# A helical minibinder against a DUF35 protein

Our target is a bacterial protein containing a DUF35 domain. The site we are looking at combines a largely hydrophobic face of β-strands with a neighboring loop, and has charged residues along its edges.

The target sequence: MTEETPRKRMPVLPGLVHEAGGPDEKPYLIGSKCKICGRVSFPKAYVCSVCMNEDSMEEIPLSTKGTIDTFTVVKVAPLGFKAPYIQGFVNLPEGPRIFTLFTGCDPLNHNLKDGAEVELVVEKVREDENGNDLVGYKFRPTGK

The starting binder, 74 residues long: NRVYSAAERAEMTAFLKSLLRQLARDNVITLSDSDFDEMAEEHEKIFTSGSPPVSPHEMRAALMKSIYKYARRQ

The binder's helix 1 runs from the target loop, Val76 to Phe81, across Phe89 to Arg97. Helix 3 sits against target Phe99, Leu101 and Tyr137. Each step edits the best design so far, the baseline. Every structure here is computed rather than measured, and every verdict on binding is a prediction from the modeled interface.

## The binder's loops and the start of helix 3

We begin with R2F and E8D. Binder Arg2 grazes target Leu79, and Glu8 rests on target Val76. It seems that this pair is strongly unfavorable to predicted binding. No reliable pose emerges, so the contacts cannot tell us which edit is responsible.

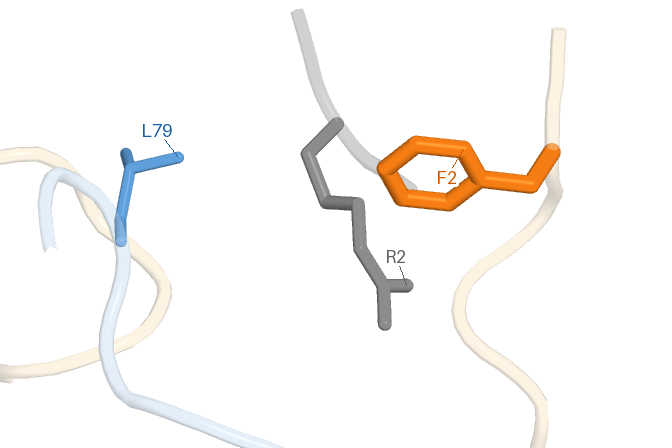
R2F laid onto the earlier pose near target Leu79, with the old side chain gray, the new one orange and target residues blue. Only one of the repeated predictions is pictured each time, with dashes for its possible hydrogen bonds; only those that persist from model to model count as bonds in the text.

Step two makes E44H and S55D. Binder Glu44 has no lasting contact with the target, while Ser55 brushes target Val12, Phe81, Val125 and Arg126. By the model's reckoning, this is a much weaker binder than the baseline. Its placement is too uncertain to offer an explanation.

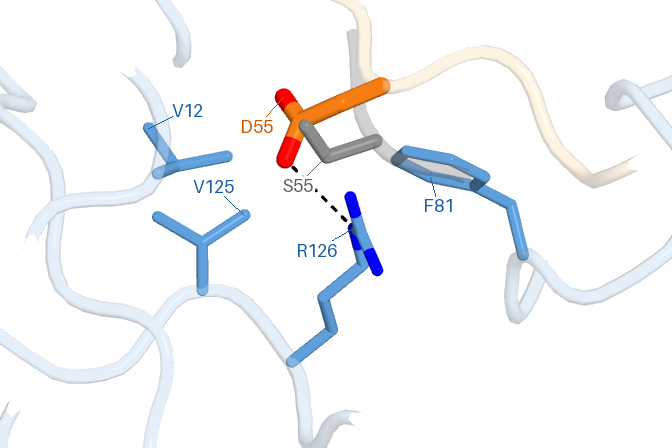
S55D beside target Val12, Phe81, Val125 and Arg126.

Now take E58Q and R60L. Binder Glu58 lies against target Val12 and Leu13 and forms a salt bridge with Arg126; Arg60 leans on target Pro43 and Phe99. The prediction is a far worse binder. Leu60 keeps the arginine's partners, but Gln58 retains only Val12. A neutral amide cannot form a salt bridge, which may account for the loss.

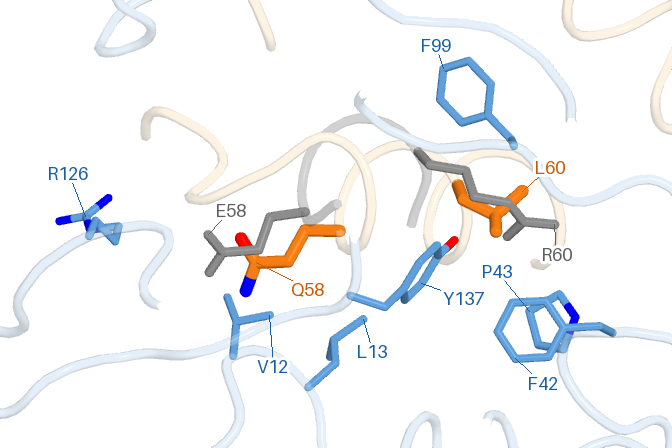
E58Q and R60L among target Val12, Leu13, Pro43, Phe99 and Arg126.

Step four pairs R2Y, at the binder's light contact with target Leu79, with E58D, at the bridge to target Arg126. Placed in the baseline, these edits appear very unfavorable to modeled binding. Tyr2 still just skims Leu79, and Asp58 touches only target Leu13. The charge survives but the bridge does not, so glutamate's extra methylene may supply necessary reach.

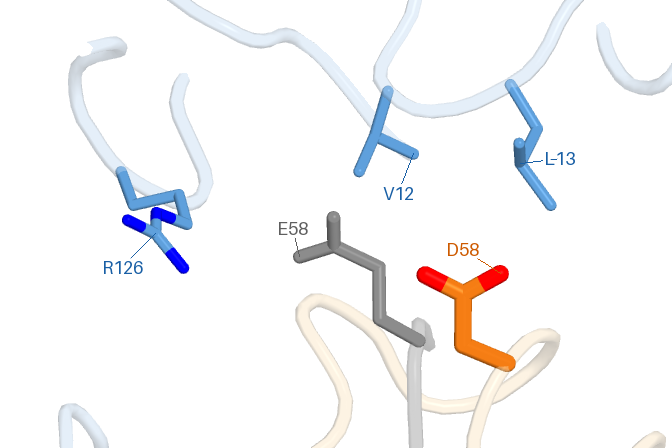
E58D with target Val12, Leu13 and Arg126.

## The target loop and the strand face

Next come Y4W and P53Y. Binder Tyr4 lies on target Val76 and hydrogen-bonds to the backbone of Ala77 and Leu79; Pro53 sits on target Gly80. The model rates this variant a weaker binder. Trp4 covers target Val76, Ala77 and Pro78 but makes neither hydrogen bond. Tyr53 finds target Arg126, Asp128 and Glu129, while binder Phe47 loses its backbone bond to target Leu79. The added packing probably fails to repay the bonds lost along the loop.

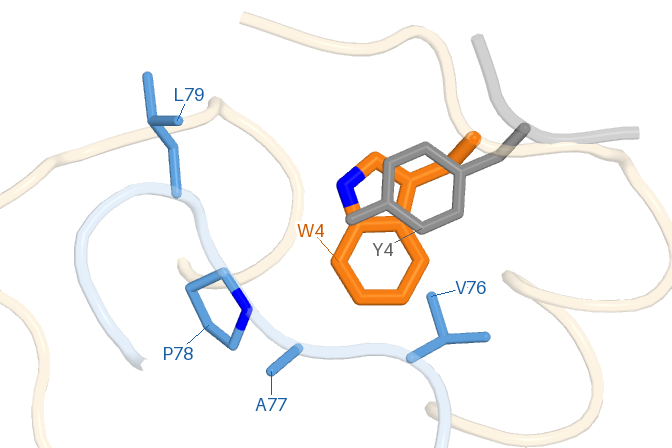
Y4W against target Val76, Ala77, Pro78 and Leu79.

Step six makes E11L and D26E. Binder Glu11 touches target Val76, and Asp26 has a salt bridge to target Arg97 and a backbone hydrogen bond to Arg39. Our forecast is much poorer binding. Although D26E preserves the charge, the model cannot place this variant with confidence, and the cause stays open.

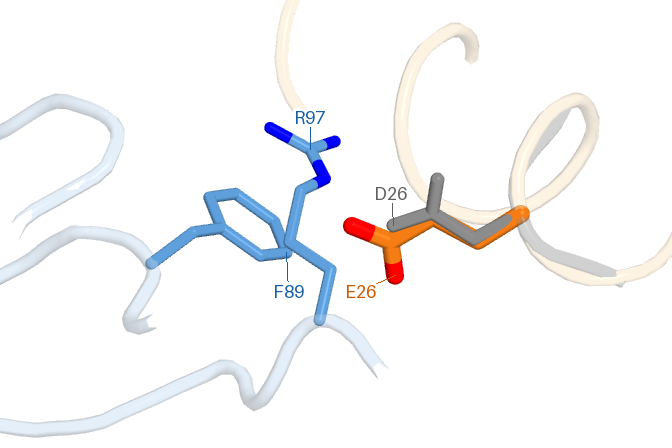
D26E laid onto the earlier pose, near target Phe89 and Arg97.

D26F changes that same partner of target Arg97, this time alongside P56E. Binder Pro56 nestles among target Phe81, Tyr85 and Leu101. It seems that the combination badly harms predicted binding. There is no dependable pose to inspect, but a carboxylate in that greasy pocket would plausibly be costly, as would losing the polar partner for Arg97.

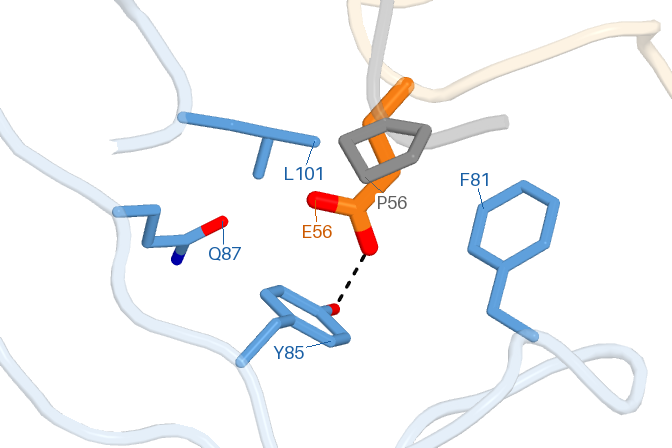
P56E among target Phe81, Tyr85, Gln87 and Leu101.

Step eight brings V54L and R60I. Binder Val54 contacts target Phe81, and Arg60 contacts target Pro43 and Phe99. As the model sees it, this variant binds far more weakly. Leu54 hardly reaches Phe81, and Ile60 keeps only Phe99. The pose shifts, and binder Tyr4 loses its hydrogen bonds to the target loop, so these local changes may be paid for at a distance.

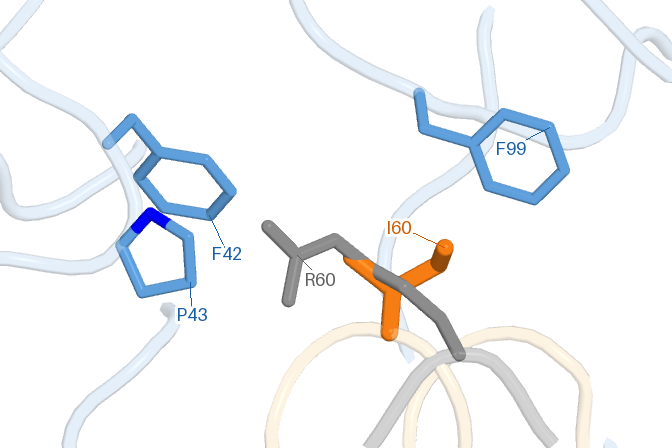
R60I near target Phe42, Pro43 and Phe99.

With E8M and E11L, both binder glutamates lying on target Val76 become hydrophobic. The expected result is a much worse binder. It adopts a different pose, with Met8 on target Phe99 and Leu11 on target Phe81, Tyr85 and Gln87. Perhaps the glutamates help set the orientation by keeping this side of the helix off the hydrophobic face.

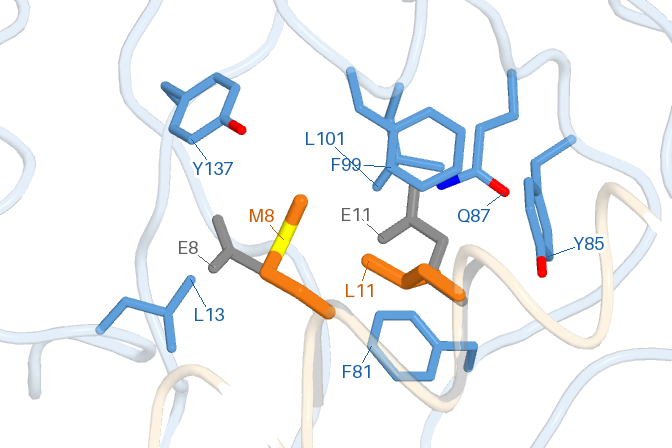
E8M and E11L, with the old binder laid onto the new pose, near target Phe81, Tyr85, Gln87 and Phe99.

## Where helices 1 and 3 meet the target

Step ten makes H57Y and R60E. Binder His57 sits among target Val12, Leu101, Val125 and Tyr137, hydrogen-bonding to the Tyr137 backbone; Arg60 lies on target Pro43 and Phe99. It seems that this pair favors predicted binding, and it becomes the baseline. Tyr57 keeps the histidine's contacts, adds target Phe99 and Thr100, and gains a hydrogen bond to the Leu101 backbone. Glu60 retains Phe99. The longer, hydroxyl-tipped ring plausibly fills the pocket better, though we cannot separate its contribution from that of Glu60.

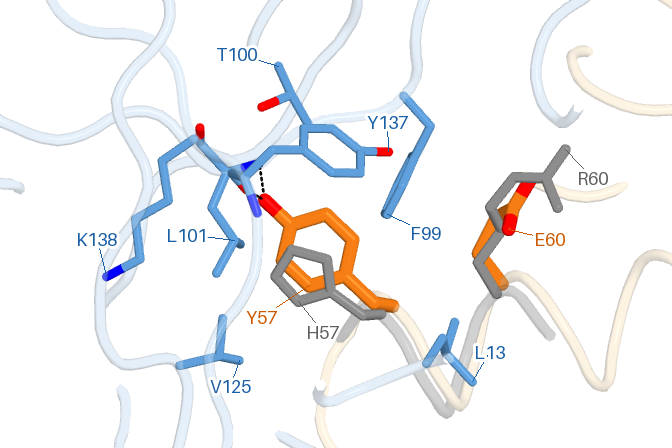
H57Y and R60E with target Phe99, Thr100, Leu101, Val125 and Tyr137.

Then we have Y57Q and E58S. Binder Tyr57 is bonded to the backbone of target Leu101 and Tyr137, and Glu58 bridges to target Arg126. By the model's reckoning, this variant is far weaker than the baseline. Gln57 touches target Leu16 and Tyr137 and keeps the Tyr137 bond, but gives up the rest of the pocket. Ser58 has no salt bridge. Either loss could explain the drop.

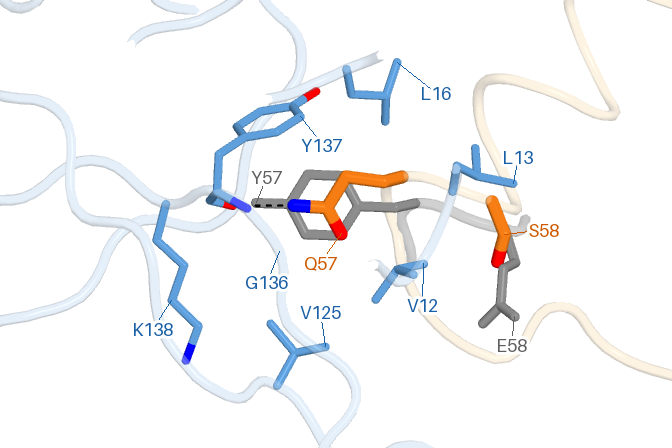
Y57Q and E58S near target Val12, Leu13, Leu16 and Tyr137.

Step twelve makes M12F and D26N. Binder Met12 rests on target Val76 and Ala77, and Asp26 forms its salt bridge with target Arg97. The prediction is a better binder, so both edits are carried forward. Phe12 extends over target Pro78 as well, and Asn26 stays against Arg97 through a hydrogen bond. An aromatic ring on proline is a likely benefit, and a neutral partner appears acceptable for Arg97, but neither edit is tested alone.

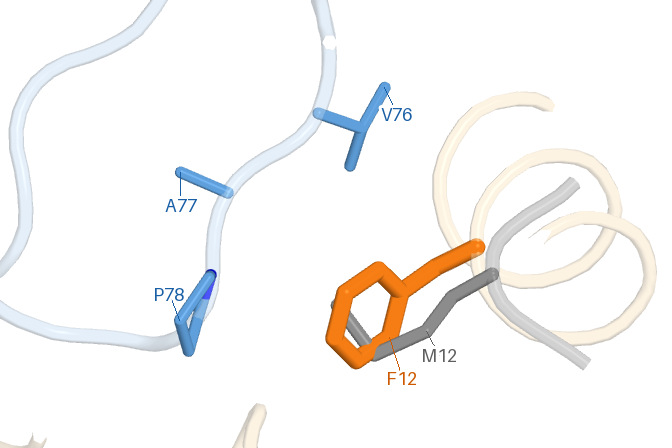
M12F against target Val76, Ala77 and Pro78.

Now consider E8M and Y57W. Binder Glu8 touches target Val76, while Tyr57 occupies the pocket lined by target Phe99, Thr100, Leu101, Val125 and Tyr137. In this baseline, the pair looks strongly unfavorable to computed binding. Met8 stays on Val76. Trp57 gains target Val12, Gly136 and Lys138, but loses Phe99, Thr100 and the Leu101 hydrogen bond. The bulkier ring may be unable to sit as tyrosine does.

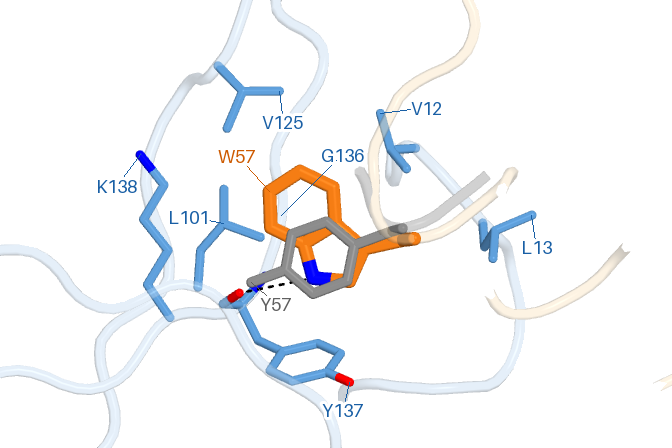
Y57W among target Val12, Leu101, Val125, Gly136, Tyr137 and Lys138.

Step fourteen combines E11R, where the binder touches target Val76, with Y57F, where it bonds to the backbone of target Leu101 and Tyr137. The model judges this a much weaker binder. Phe57 stays in the pocket but loses both hydrogen bonds and its contacts with target Phe99 and Thr100, suggesting that the hydroxyl matters. Arg11 may share the blame: it makes no lasting contact, and binder Glu8 and Phe12 also leave Val76.

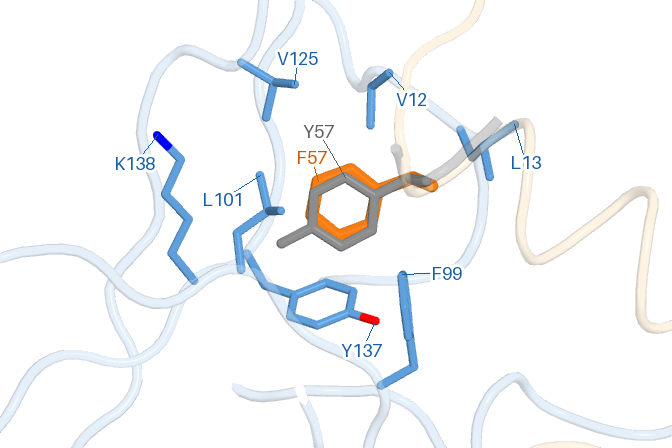
Y57F with target Val12, Phe99, Leu101, Val125 and Tyr137.

Next are F15Q and S55D. Binder Phe15 lies against target Val74 and Gln87, and Ser55 against target Phe81 and Arg126. This is probably a neutral change for predicted binding, and the baseline stays. Gln15 trades its packing for a hydrogen bond to the target's Val76 backbone, while Asp55 adds target Val125 and a salt bridge to Arg126. Gains and losses may cancel. S55D is tolerated here, so its earlier poor showing may reflect E44H or the different baseline.

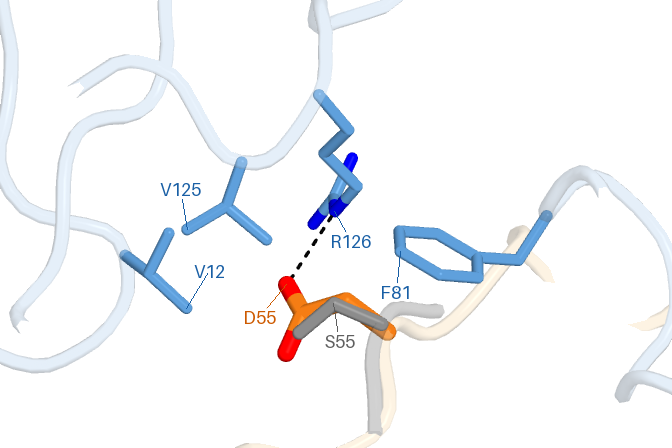
S55D next to target Val12, Phe81, Val125 and Arg126.

Step sixteen makes F47I and Y57S. Binder Phe47 rests on target Pro78 and shares a backbone hydrogen bond with Leu79; Tyr57 fills its pocket beside target Leu101. It seems that these edits sharply reduce predicted binding. Ile47 keeps Pro78 but loses the bond, Ser57 touches only target Tyr137, and the pose shifts. Serine's hydroxyl is presumably of little use without the ring to carry it into the pocket.

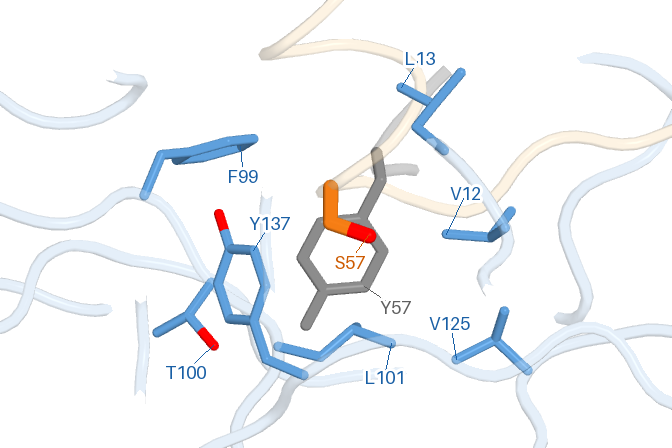
Y57S with target Phe99, Thr100, Leu101, Val125 and Tyr137.

## What this target wants from a binder

The best design comes from step twelve and carries M12F, D26N, H57Y and R60E. It is predicted to bind better than the start, with a confidently modeled interface.

Its sequence: NRVYSAAERAEFTAFLKSLLRQLARNNVITLSDSDFDEMAEEHEKIFTSGSPPVSPYEMEAALMKSIYKYARRQ

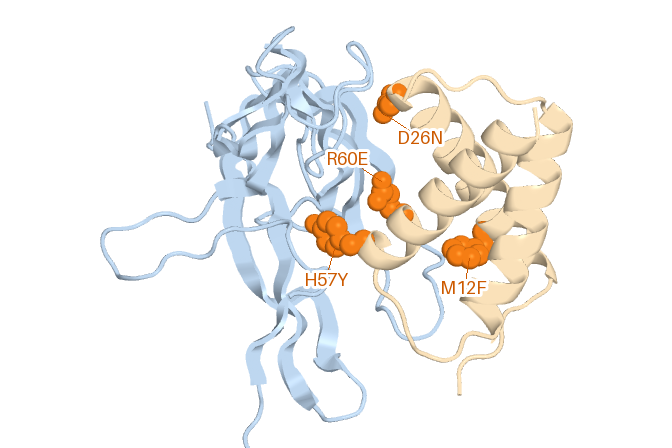
The whole final complex, with the target pale blue, the binder pale orange and the side chains that differ from the start as orange spheres.

Because edits always come in pairs, the lessons for single positions are inferences. The predictions favor tyrosine at binder position 57, with its ring in the pocket and hydrogen bonds to the backbone of target Leu101 and Tyr137. Next door, they favor Glu58, which has both the charge and the length to reach target Arg126. Binder Pro56 suits the hydrophobic patch around target Phe81, and position 60 accepts glutamate against target Phe99.

Along the target loop, the predictions favor aromatic binder residues: Tyr4 bonding to the backbone, with Phe12 and Phe47 on target Pro78. Binder Leu19 and Leu23, never edited, cover target Phe89, and a short polar side chain at binder position 26 meets target Arg97. Positions 15 and 55 appear more flexible, at least when changed together.

What the predictions disfavor is shrinking, enlarging or removing the hydroxyl from binder Tyr57, shortening or neutralizing Glu58, making positions 8 and 11 hydrophobic, and giving up hydrogen bonds to the target loop for extra bulk.